Student: The starting design is an antibody Fv with these chains: VH: QVQLVQSGAEVKKPGASVKVSCKASGYSFAYHDLHWVRQAPGQGLEWMGYIFPLIDVIKYNEKFKGKATMTSDTSASTAYMELSSLRSDDTAVYYCARLPDYLVLDGYWGQGTTVTVSS VL: DIVMTQSPSTLSASVGDRVTITCKASQSVFTVLAWYQQKPGKAPKLLISDASTLQSGVPSRFSGSGSGTEFTLTISSLQPDDFATYFCQQDKTYLRTFGQGTKLEIK

Its target is a MerR family transcriptional regulator from Paenibacillaceae: MEKKVMNIGSVSELTGLSERQIRYYEERKLIFPERTRGKTRKYSFEDVEKIKEIHQKLTDGFTTFEIKQWQAKKWSKSI

Predicted starting complex, target first:
Amino acid sequence: MEKKVMNIGSVSELTGLSERQIRYYEERKLIFPERTRGKTRKYSFEDVEKIKEIHQKLTDGFTTFEIKQWQAKKWSKSI
Amino acid sequence: QVQLVQSGAEVKKPGASVKVSCKASGYSFAYHDLHWVRQAPGQGLEWMGYIFPLIDVIKYNEKFKGKATMTSDTSASTAYMELSSLRSDDTAVYYCARLPDYLVLDGYWGQGTTVTVSS
Amino acid sequence: DIVMTQSPSTLSASVGDRVTITCKASQSVFTVLAWYQQKPGKAPKLLISDASTLQSGVPSRFSGSGSGTEFTLTISSLQPDDFATYFCQQDKTYLRTFGQGTKLEIK
């Protein structure tokens, strides 16, 4: 697990997405940034890749359930 | 209070078009997909597609491609659906709705807009 | 396409009866299923989401259960206000689909 050190502004620049789009993905439980004591969101490079994938899936019309299933399959080989 | 208020009933002749509006209030309009569902007289409900302003996505049930055109005006918190080349079998009540979704447990419906196509 | 099939199509019952309406999906929708009530001339009203979660303001006599391909809506003690059409809806896949409806009539 990569350290979560980037703020949302850096993630917005790296993804080309608005901060509102990125916050929406957290609200829908598709990404899980860490929070500082001051409630500032922190992201990893892995989170940047997840955000890009989520955005593409939503743009293609996948439902939230389908995206969650796809994310689960991506990690299923760890047993 | 989430509310979806639709434009009034329309009577149209075959070949005309109609544009139904759906004004949303009580939530951040851009952050929820807004669906259109039709119900022909005495029939069940049929999903037509959705618009999702946050990510500029519009998706259609393939059955209604070319018939329906969905748009929105985020500054007015209003969604629109235009039906073109109307036929008698386009007569229905058209609803806008926020549908429940995985991890989204609430839902809200507009009052419906009756579109009647007759000669 | 996921076909949602309800049974019965029409149900006659009396005030105070316990009624059960069934919804079958042609493939698993897990718990991504909603139940609606619709009265003539009115918009559908959401009763239950995620198979079993009762919506705020819906009487506790309504309940939902099931997962996968089979779901039920139960009204434990029918009231006069409950005579309506009920339908299920899945939101697991892109093409959202509704059951054909069950009309609940007074006997």
């Amino acid at each position: 697990m990569e350290k979560k050190v980037m703020n949302i502004g850096s993630v917005s620049e790296l993804t080309g997405l608005s901060e509102r789009q990125i916050r929406y993905y957290e609200e829908r439980k598709l990404i899980f940034p860490e929070r500082t004591r001051g409630k500032t969101r922190k992201y990893s490079f892995e989170d940047v890749e997840k955000i890009k994938e989520i955005h593409q899936k939503l743009t293609d019309g996948f439902t939230t359930f389908e995206i969650k299933q796809w994310q689960a399959k991506k990690w299923s080989k760890s047993i | 209070q989430v509310q979806l208020v639709q434009s009034g009933a329309e009577v149209k002749k075959p070949g005309a078009s109609v544009k139904v509006s759906c004004k949303a209030s009580g939530y951040s309009f851009a952050y929820h997909d807004l669906h259109w569902v039709r119900q022909a007289p005495g029939q069940g409900l049929e999903w037509m597609g959705y618009i999702f302003p946050l990510i500029d996505v519009i998706k259609y049930n393939e059955k209604f491609k070319g018939k329906a055109t969905m748009t929105s005006d985020t500054s007015a918190s209003t969604a629109y659906m235009e039906l073109s080349s109307l036929r008698s079998d386009d007569t229905a009540v058209y609803y806008c709705a926020r549908l429940p979704d995985y991890l989204v447990l609430d839902g809200y419906w507009g009052q419906g807009t009756t579109v009647t196509v007759s000669s | 396409d996921i076909v949602m099939t309800q049974s019965p199509s029409t149900l006659s019952a009396s005030v105070g009866d316990r009624v059960t309406i069934t919804c079958k999906a042609s493939q698993s929708v897990f718990t991504v299923l909603a139940w609606y009530q619709q009265k003539p001339g009115k918009a559908p009203k959401l009763l239950i989401s995620d198979a079993s979660t009762l919506q705020s303001g819906v009487p506790s006599r309504f309940s939902g259960s099931g997962s996968g391909t089979e779901f039920t809506l139960t009204i434990s003690s029918l009231q006069p206000d409950d005579f309506a059409t009920y339908f299920c809806q899945q939101d697991k896949t892109y093409l959202r689909t509704f059951g054909q409806g069950t009309k609940l009539e007074i006997k």

How do the two sit together?

Tutor: Every structure and binding outcome here is a prediction, with no affinity measurement behind it. Numbering runs sequentially along each chain; binder residues carry VH or VL, and unlabelled ones are the target's.

CDR-H1 and CDR-H2 lie against the helix bearing R20, Q21 and Y24, and CDR-H2 also reaches the stretch from H55 to G61. In CDR-H3, VH D101 forms a salt bridge with R28. VH Y102, VL F30, VL V32 and VL K92 gather around F65. This design is our parent sequence until a candidate improves on it.

Student: What happens with VH L103S and VL K92Y?

Tutor: VH L103 rests against K29, while VL K92 contacts F65 and makes a backbone hydrogen bond to T63. The candidate is predicted to bind much more weakly. No reliable pose emerges, so lost nonpolar contact at K29 is only a possible cause.

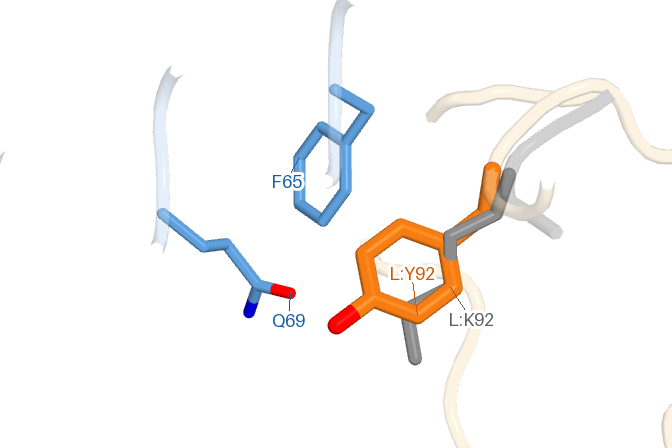
VL K92Y is overlaid on the parent pose near F65 and Q69, with the old side chain gray, the new one orange and target residues blue. Here and below, any dashes link polar atoms that lie close in one sampled model; the text counts only contacts that most of the models share.

Student: And VH V57Q with VH Y102D?

Tutor: The valine touches T59, and the tyrosine lies against T64, F65 and K68. This pair is also predicted to bind much more weakly. Its placement is uncertain, but a charged carboxylate may be a poor neighbour for F65.

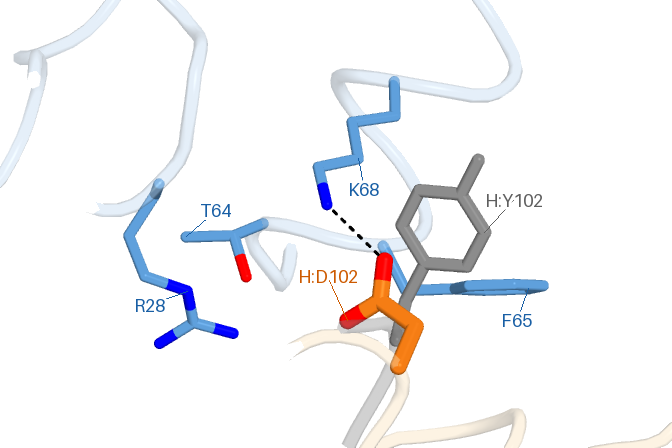
VH Y102D is shown with R28, T64, F65 and K68.

Student: What about VH I55R and VL Y94H?

Tutor: VH I55 nestles against the target's H55 and L58, and VL Y94 covers G61. Much weaker binding is predicted, without a dependable pose. A long, charged arginine plausibly fits badly where isoleucine meets leucine.

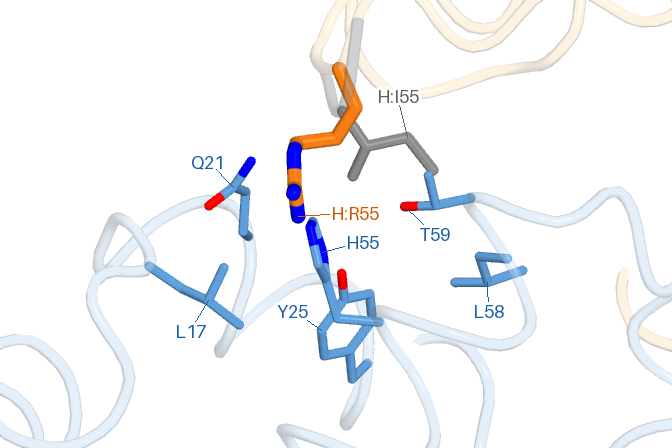
VH I55R is overlaid on the parent pose near the target's Q21, Y25, H55 and L58.

Student: Suppose CDR-L3 takes VL T93A and VL Y94W.

Tutor: The threonine only grazes T63 and E66, and the tyrosine sits on G61. The candidate is predicted to bind more weakly. Both replacements keep those contacts, but others shift. VH Y102 gains a hydrogen bond to the R28 backbone, for example, while VH D101 loses its bond to T64 and VH V57 leaves T59. The trade may be unfavorable overall.

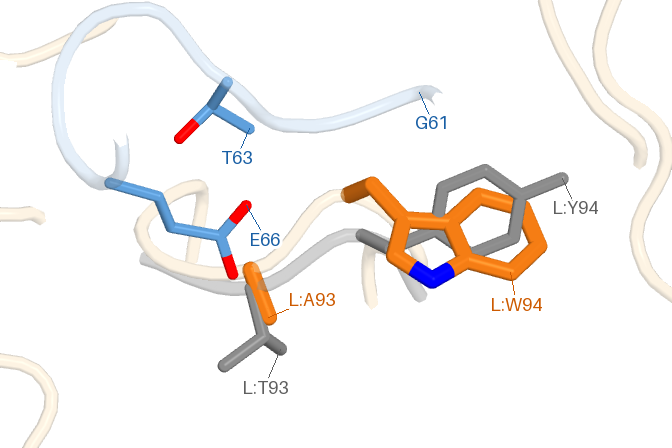
VL Y94W and VL T93A appear beside G61, T63 and E66.

Student: How do VH Y102L and VL F30V fare?

Tutor: Both original rings touch F65, and the tyrosine also meets T64 and K68. With both replaced, the Fv is predicted to bind much more weakly. There is no trustworthy pose, though shrinking two neighbours at once may leave F65 poorly covered.

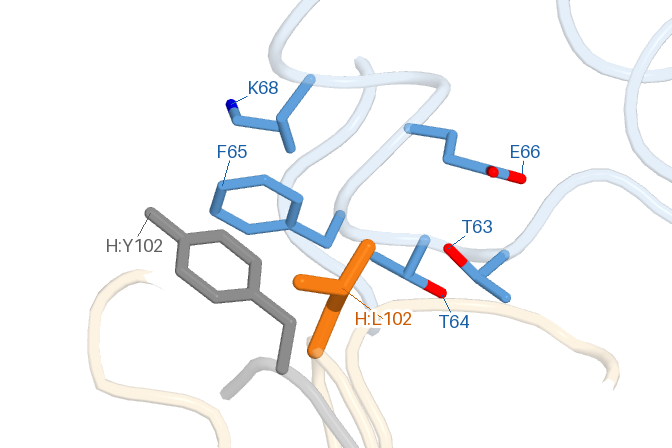
VH Y102L is overlaid on the parent pose near T64, F65 and K68.

Student: What of VH K59Q with VH V104Q?

Tutor: The lysine hydrogen-bonds to the T59 backbone and lies along D60 and G61; the valine touches R28. This candidate is predicted to bind more weakly. Its geometry is unresolved, but removing a positive charge beside D60 could contribute.

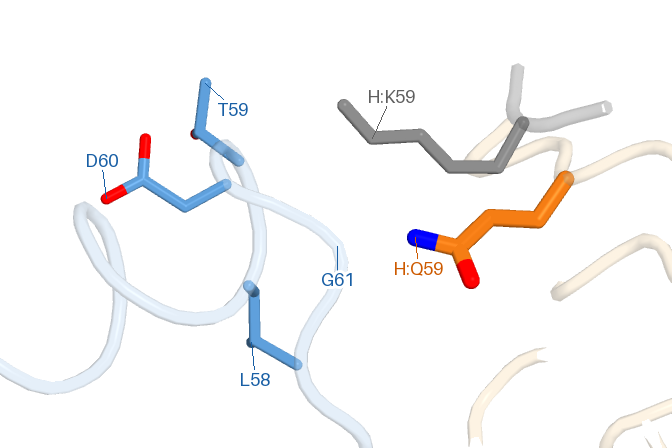
VH K59Q is shown with L58, T59, D60 and G61.

Student: And VH V57Y with VL K92N?

Tutor: VH V57 contacts T59, and VL K92 engages T63 and F65. Binding is predicted to be much weaker, and the complex has no settled arrangement. Tyrosine may be too bulky, or asparagine too short to lie along F65.

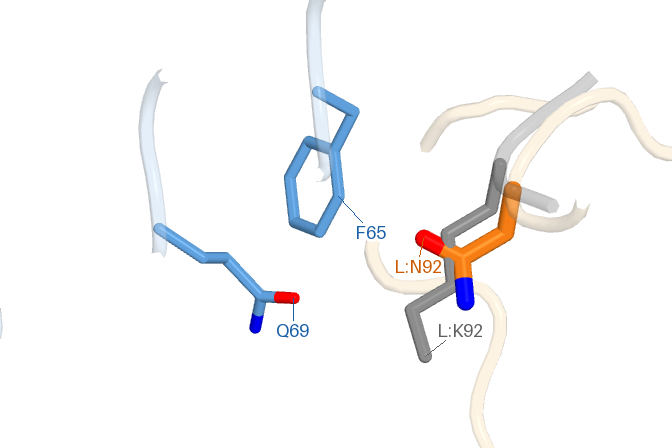
VL K92N is overlaid on the parent pose near F65 and Q69.

Student: What do VH F52L and VH V57L do?

Tutor: In CDR-H2, the phenylalanine meets Y24 and the valine meets T59. This candidate is predicted to bind more tightly and becomes the parent sequence. VH L52 still touches Y24, while VH L57 reaches L58 as well as T59. That added hydrophobic reach may outweigh losses elsewhere, including the VH L54 backbone hydrogen bond to Q21, but neither mutation is tested alone.

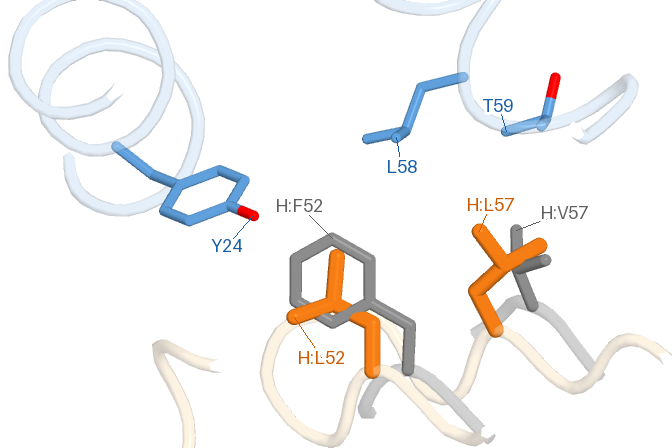
VH V57L and VH F52L appear with Y24, L58 and T59.

Student: From that parent, how about VH Y102F and VL K92R?

Tutor: The tyrosine touches T64, F65 and K68, and the lysine T63 and F65. The pair is predicted to bind more weakly. Arginine preserves the lysine's contacts, but phenylalanine loses T64, and VH L103 slips off K29. The cost could come from either mutation.

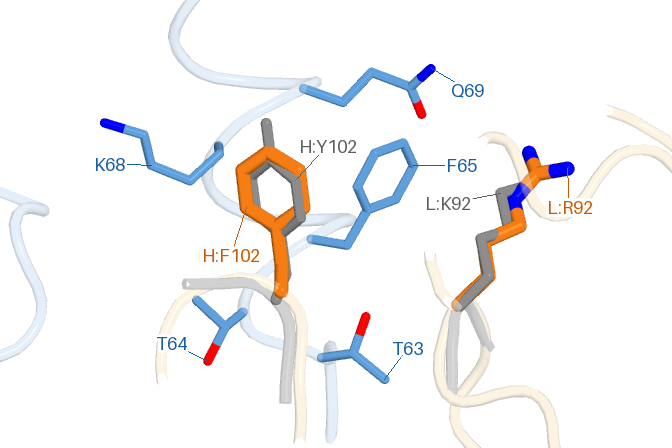
VH Y102F and VL K92R are shown with T63, T64, F65 and K68.

Student: What follows from VH L54E and VH L57Y?

Tutor: VH L54 lies across R20, Q21 and Y24, and VH L57 against L58 and T59. The candidate is predicted to bind much more weakly. Glutamate forms a salt bridge with R20 but leaves Q21. Tyrosine hydrogen-bonds to the G61 backbone but leaves L58, and VH K59 loses its bond to T59. New polar contacts apparently fail to replace the aliphatic fit.

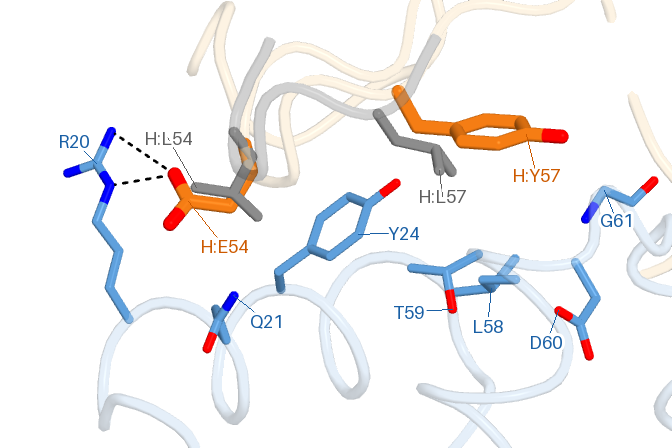
VH L54E and VH L57Y appear with R20, Q21, Y24, L58, T59 and G61.

Student: And VH Y31S with VL F30Y?

Tutor: VH Y31 hydrogen-bonds to R20 and leans on R20 and Y24; VL F30 touches F65. This candidate is predicted to bind about as tightly as the parent sequence, which stays. Serine keeps a hydrogen bond to R20 without the packing, while the new tyrosine keeps F65 and hydrogen-bonds to Q69. Loss and gain may cancel.

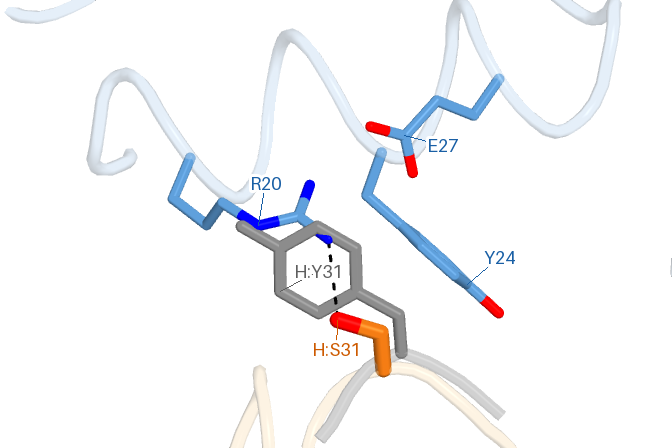
VH Y31S is shown with R20, Y24 and E27.

Student: What about VH D33Y and VH D101Y?

Tutor: VH D33 just brushes Y24, whereas VH D101 pairs with R28 and hydrogen-bonds to T64. Much weaker binding is predicted, with no credible pose. Losing the salt bridge while accommodating two large rings is a plausible cause.

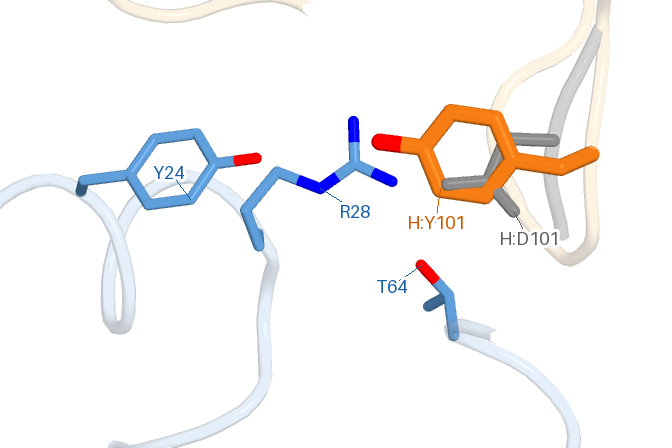
VH D101Y is overlaid on the parent pose near Y24, R28 and T64.

Student: Suppose VH D33T comes with VH L103W.

Tutor: The aspartate skims Y24, and the leucine rests on K29. This one is predicted to bind much more weakly. Threonine makes no consistent contact. Tryptophan spreads over R28, K29 and K68 and hydrogen-bonds to T64, but VH Y102 loses T64 and K68, suggesting that the large ring crowds its neighbour.

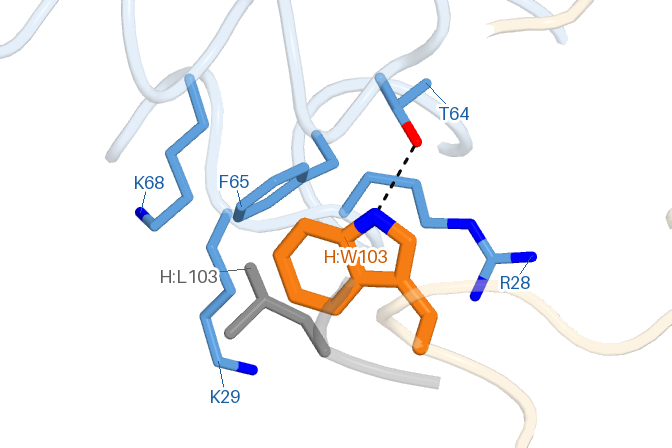
VH L103W appears among R28, K29, T64, F65 and K68.

Student: How do VH S28D and VH Y102Q compare with the parent?

Tutor: The serine, in CDR-H1, has no lasting target contact; the tyrosine touches T64, F65 and K68. The candidate is predicted to bind more tightly, so both mutations enter the parent sequence. VH D28 forms a salt bridge with R20, and VH Q102 retains only F65. VH Y31 also gains contact with E27 and a hydrogen bond to the R20 backbone. Charge pairing may help, although the two mutations' effects cannot be separated.

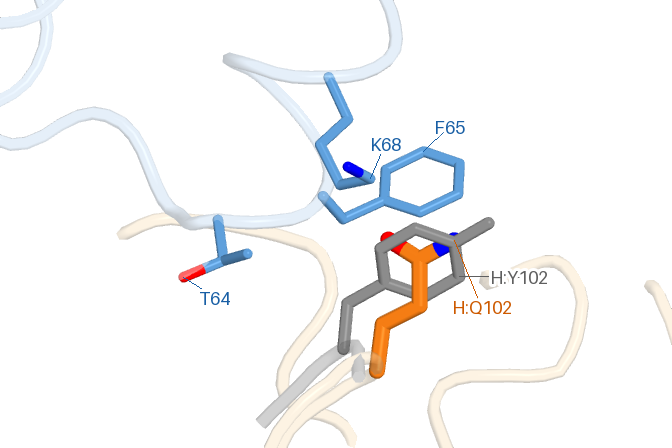
VH Y102Q is shown with T64, F65 and K68.

Student: What happens on adding VH A30L and VL K92R?

Tutor: The alanine scarcely reaches R20, and the lysine contacts T63 and F65. The result is predicted to bind more weakly. Both new residues keep the same partners, and VH K59 loses contact with D60. The contacts offer little explanation.

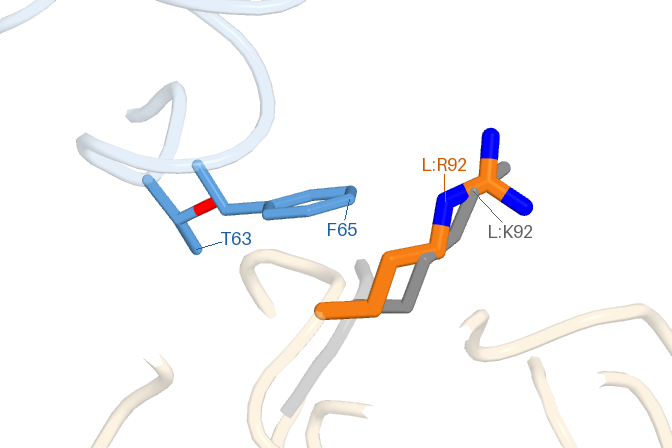
VL K92R appears beside T63 and F65.

Student: And VH Y50D with VH L103I?

Tutor: The tyrosine lightly touches L58 and G61, and the leucine now lies against R28 and K29. Predicted binding is essentially unchanged, so the parent sequence stays. Aspartate has no stable target contact, and isoleucine adds K68, perhaps offsetting VH K59's lost hold on T59 and D60.

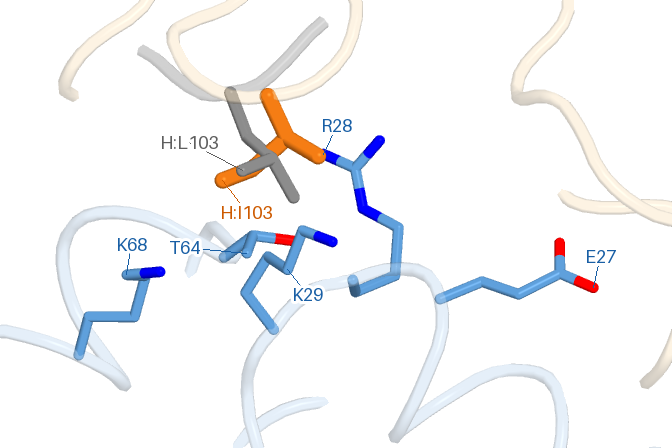
VH L103I is shown with R28, K29 and K68.

Student: What do VH Y31I and VH L54I do?

Tutor: The tyrosine contacts R20, Y24 and E27 and hydrogen-bonds to the R20 backbone; the leucine spans R20, Q21 and Y24. This candidate is predicted to bind more tightly and becomes the parent sequence. VH I31 keeps only Y24, while VH I54 holds the leucine's partners and restores the backbone hydrogen bond to Q21. VH I55 regains the target's H55, though VH L57 leaves L58. Together, the beta-branched side chains may seat the loops better against the helix.

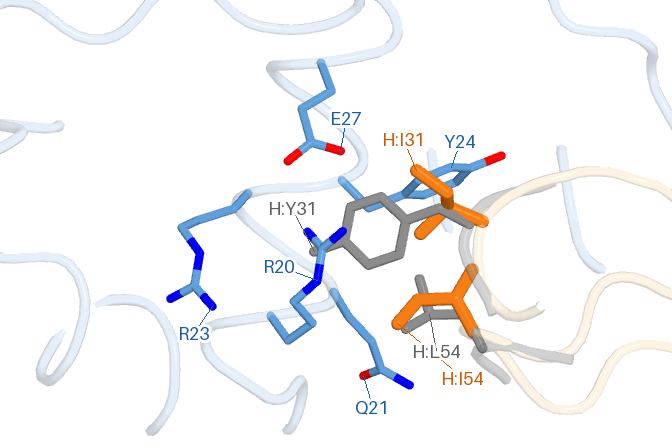
VH L54I and VH Y31I appear with R20, Q21, Y24 and E27.

Student: How about VH L57I and VH D101Y?

Tutor: The leucine touches T59, and the aspartate forms its salt bridge with R28. The pair is predicted to bind more weakly. Isoleucine keeps T59, and tyrosine lies against R28 without pairing with its charge. VH L103 also loses R28, and VL F30 loses Q69. The missing salt bridge is a likely cause, consistent with the other candidate carrying VH D101Y.

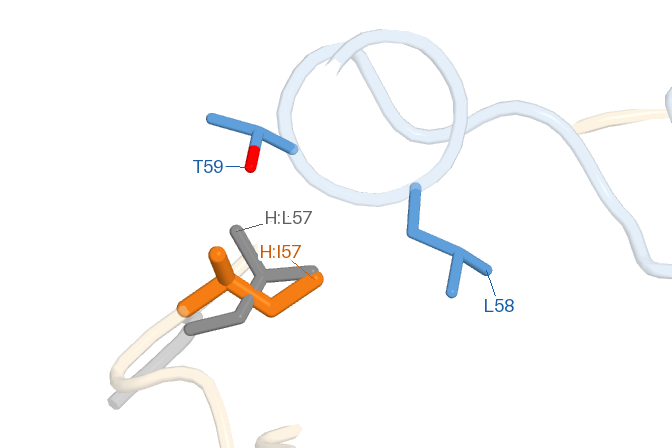
VH L57I is shown beside L58 and T59.

Student: Which design comes out best overall?

Tutor: It is this one: VH: QVQLVQSGAEVKKPGASVKVSCKASGYDFAIHDLHWVRQAPGQGLEWMGYILPIIDLIKYNEKFKGKATMTSDTSASTAYMELSSLRSDDTAVYYCARLPDQLVLDGYWGQGTTVTVSS VL: DIVMTQSPSTLSASVGDRVTITCKASQSVFTVLAWYQQKPGKAPKLLISDASTLQSGVPSRFSGSGSGTEFTLTISSLQPDDFATYFCQQDKTYLRTFGQGTKLEIK

It carries S28D, Y31I, F52L, L54I, V57L and Y102Q, all in VH. It is predicted to bind much more tightly than the starting design, with a confidently modelled interface.

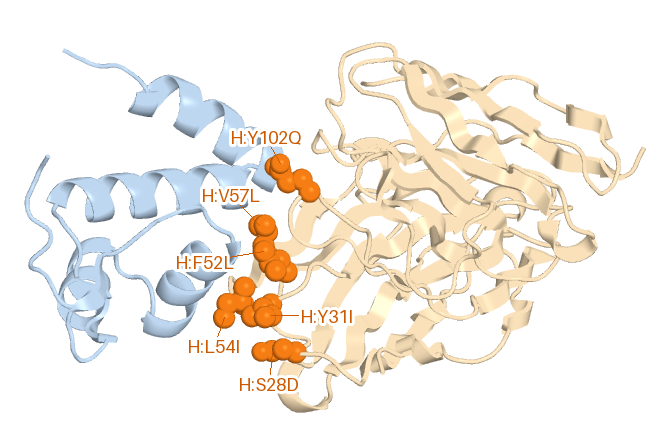
The whole final complex shows the target in pale blue, the binder in pale orange and side chains that differ from the start as orange spheres.

Student: So what does this target want from a binder?

Tutor: Because the mutations come in pairs, preferences at single positions are inferences. The predictions favor aliphatic side chains along the R20 to Y24 helix and toward L58 and T59: isoleucine at VH 31, 54 and 55, and leucine at VH 52 and 57. They favor complementary charges nearby, with VH D101 facing R28 and VH K59 beside D60 and the T59 backbone. VH D28 may help near R20, although that salt bridge is not among the final model's main contacts.

Around F65, they favor keeping VL F30, VL V32 and VL K92, with glutamine sufficient at VH 102. VL Y94 covers G61, and a medium-sized aliphatic residue at VH 103 suits R28 and K29. They disfavor candidates with charges at VH 54 or 55, large rings at VH 57 or 103, a replacement for VL K92, or the loss of the aspartate that pairs with R28.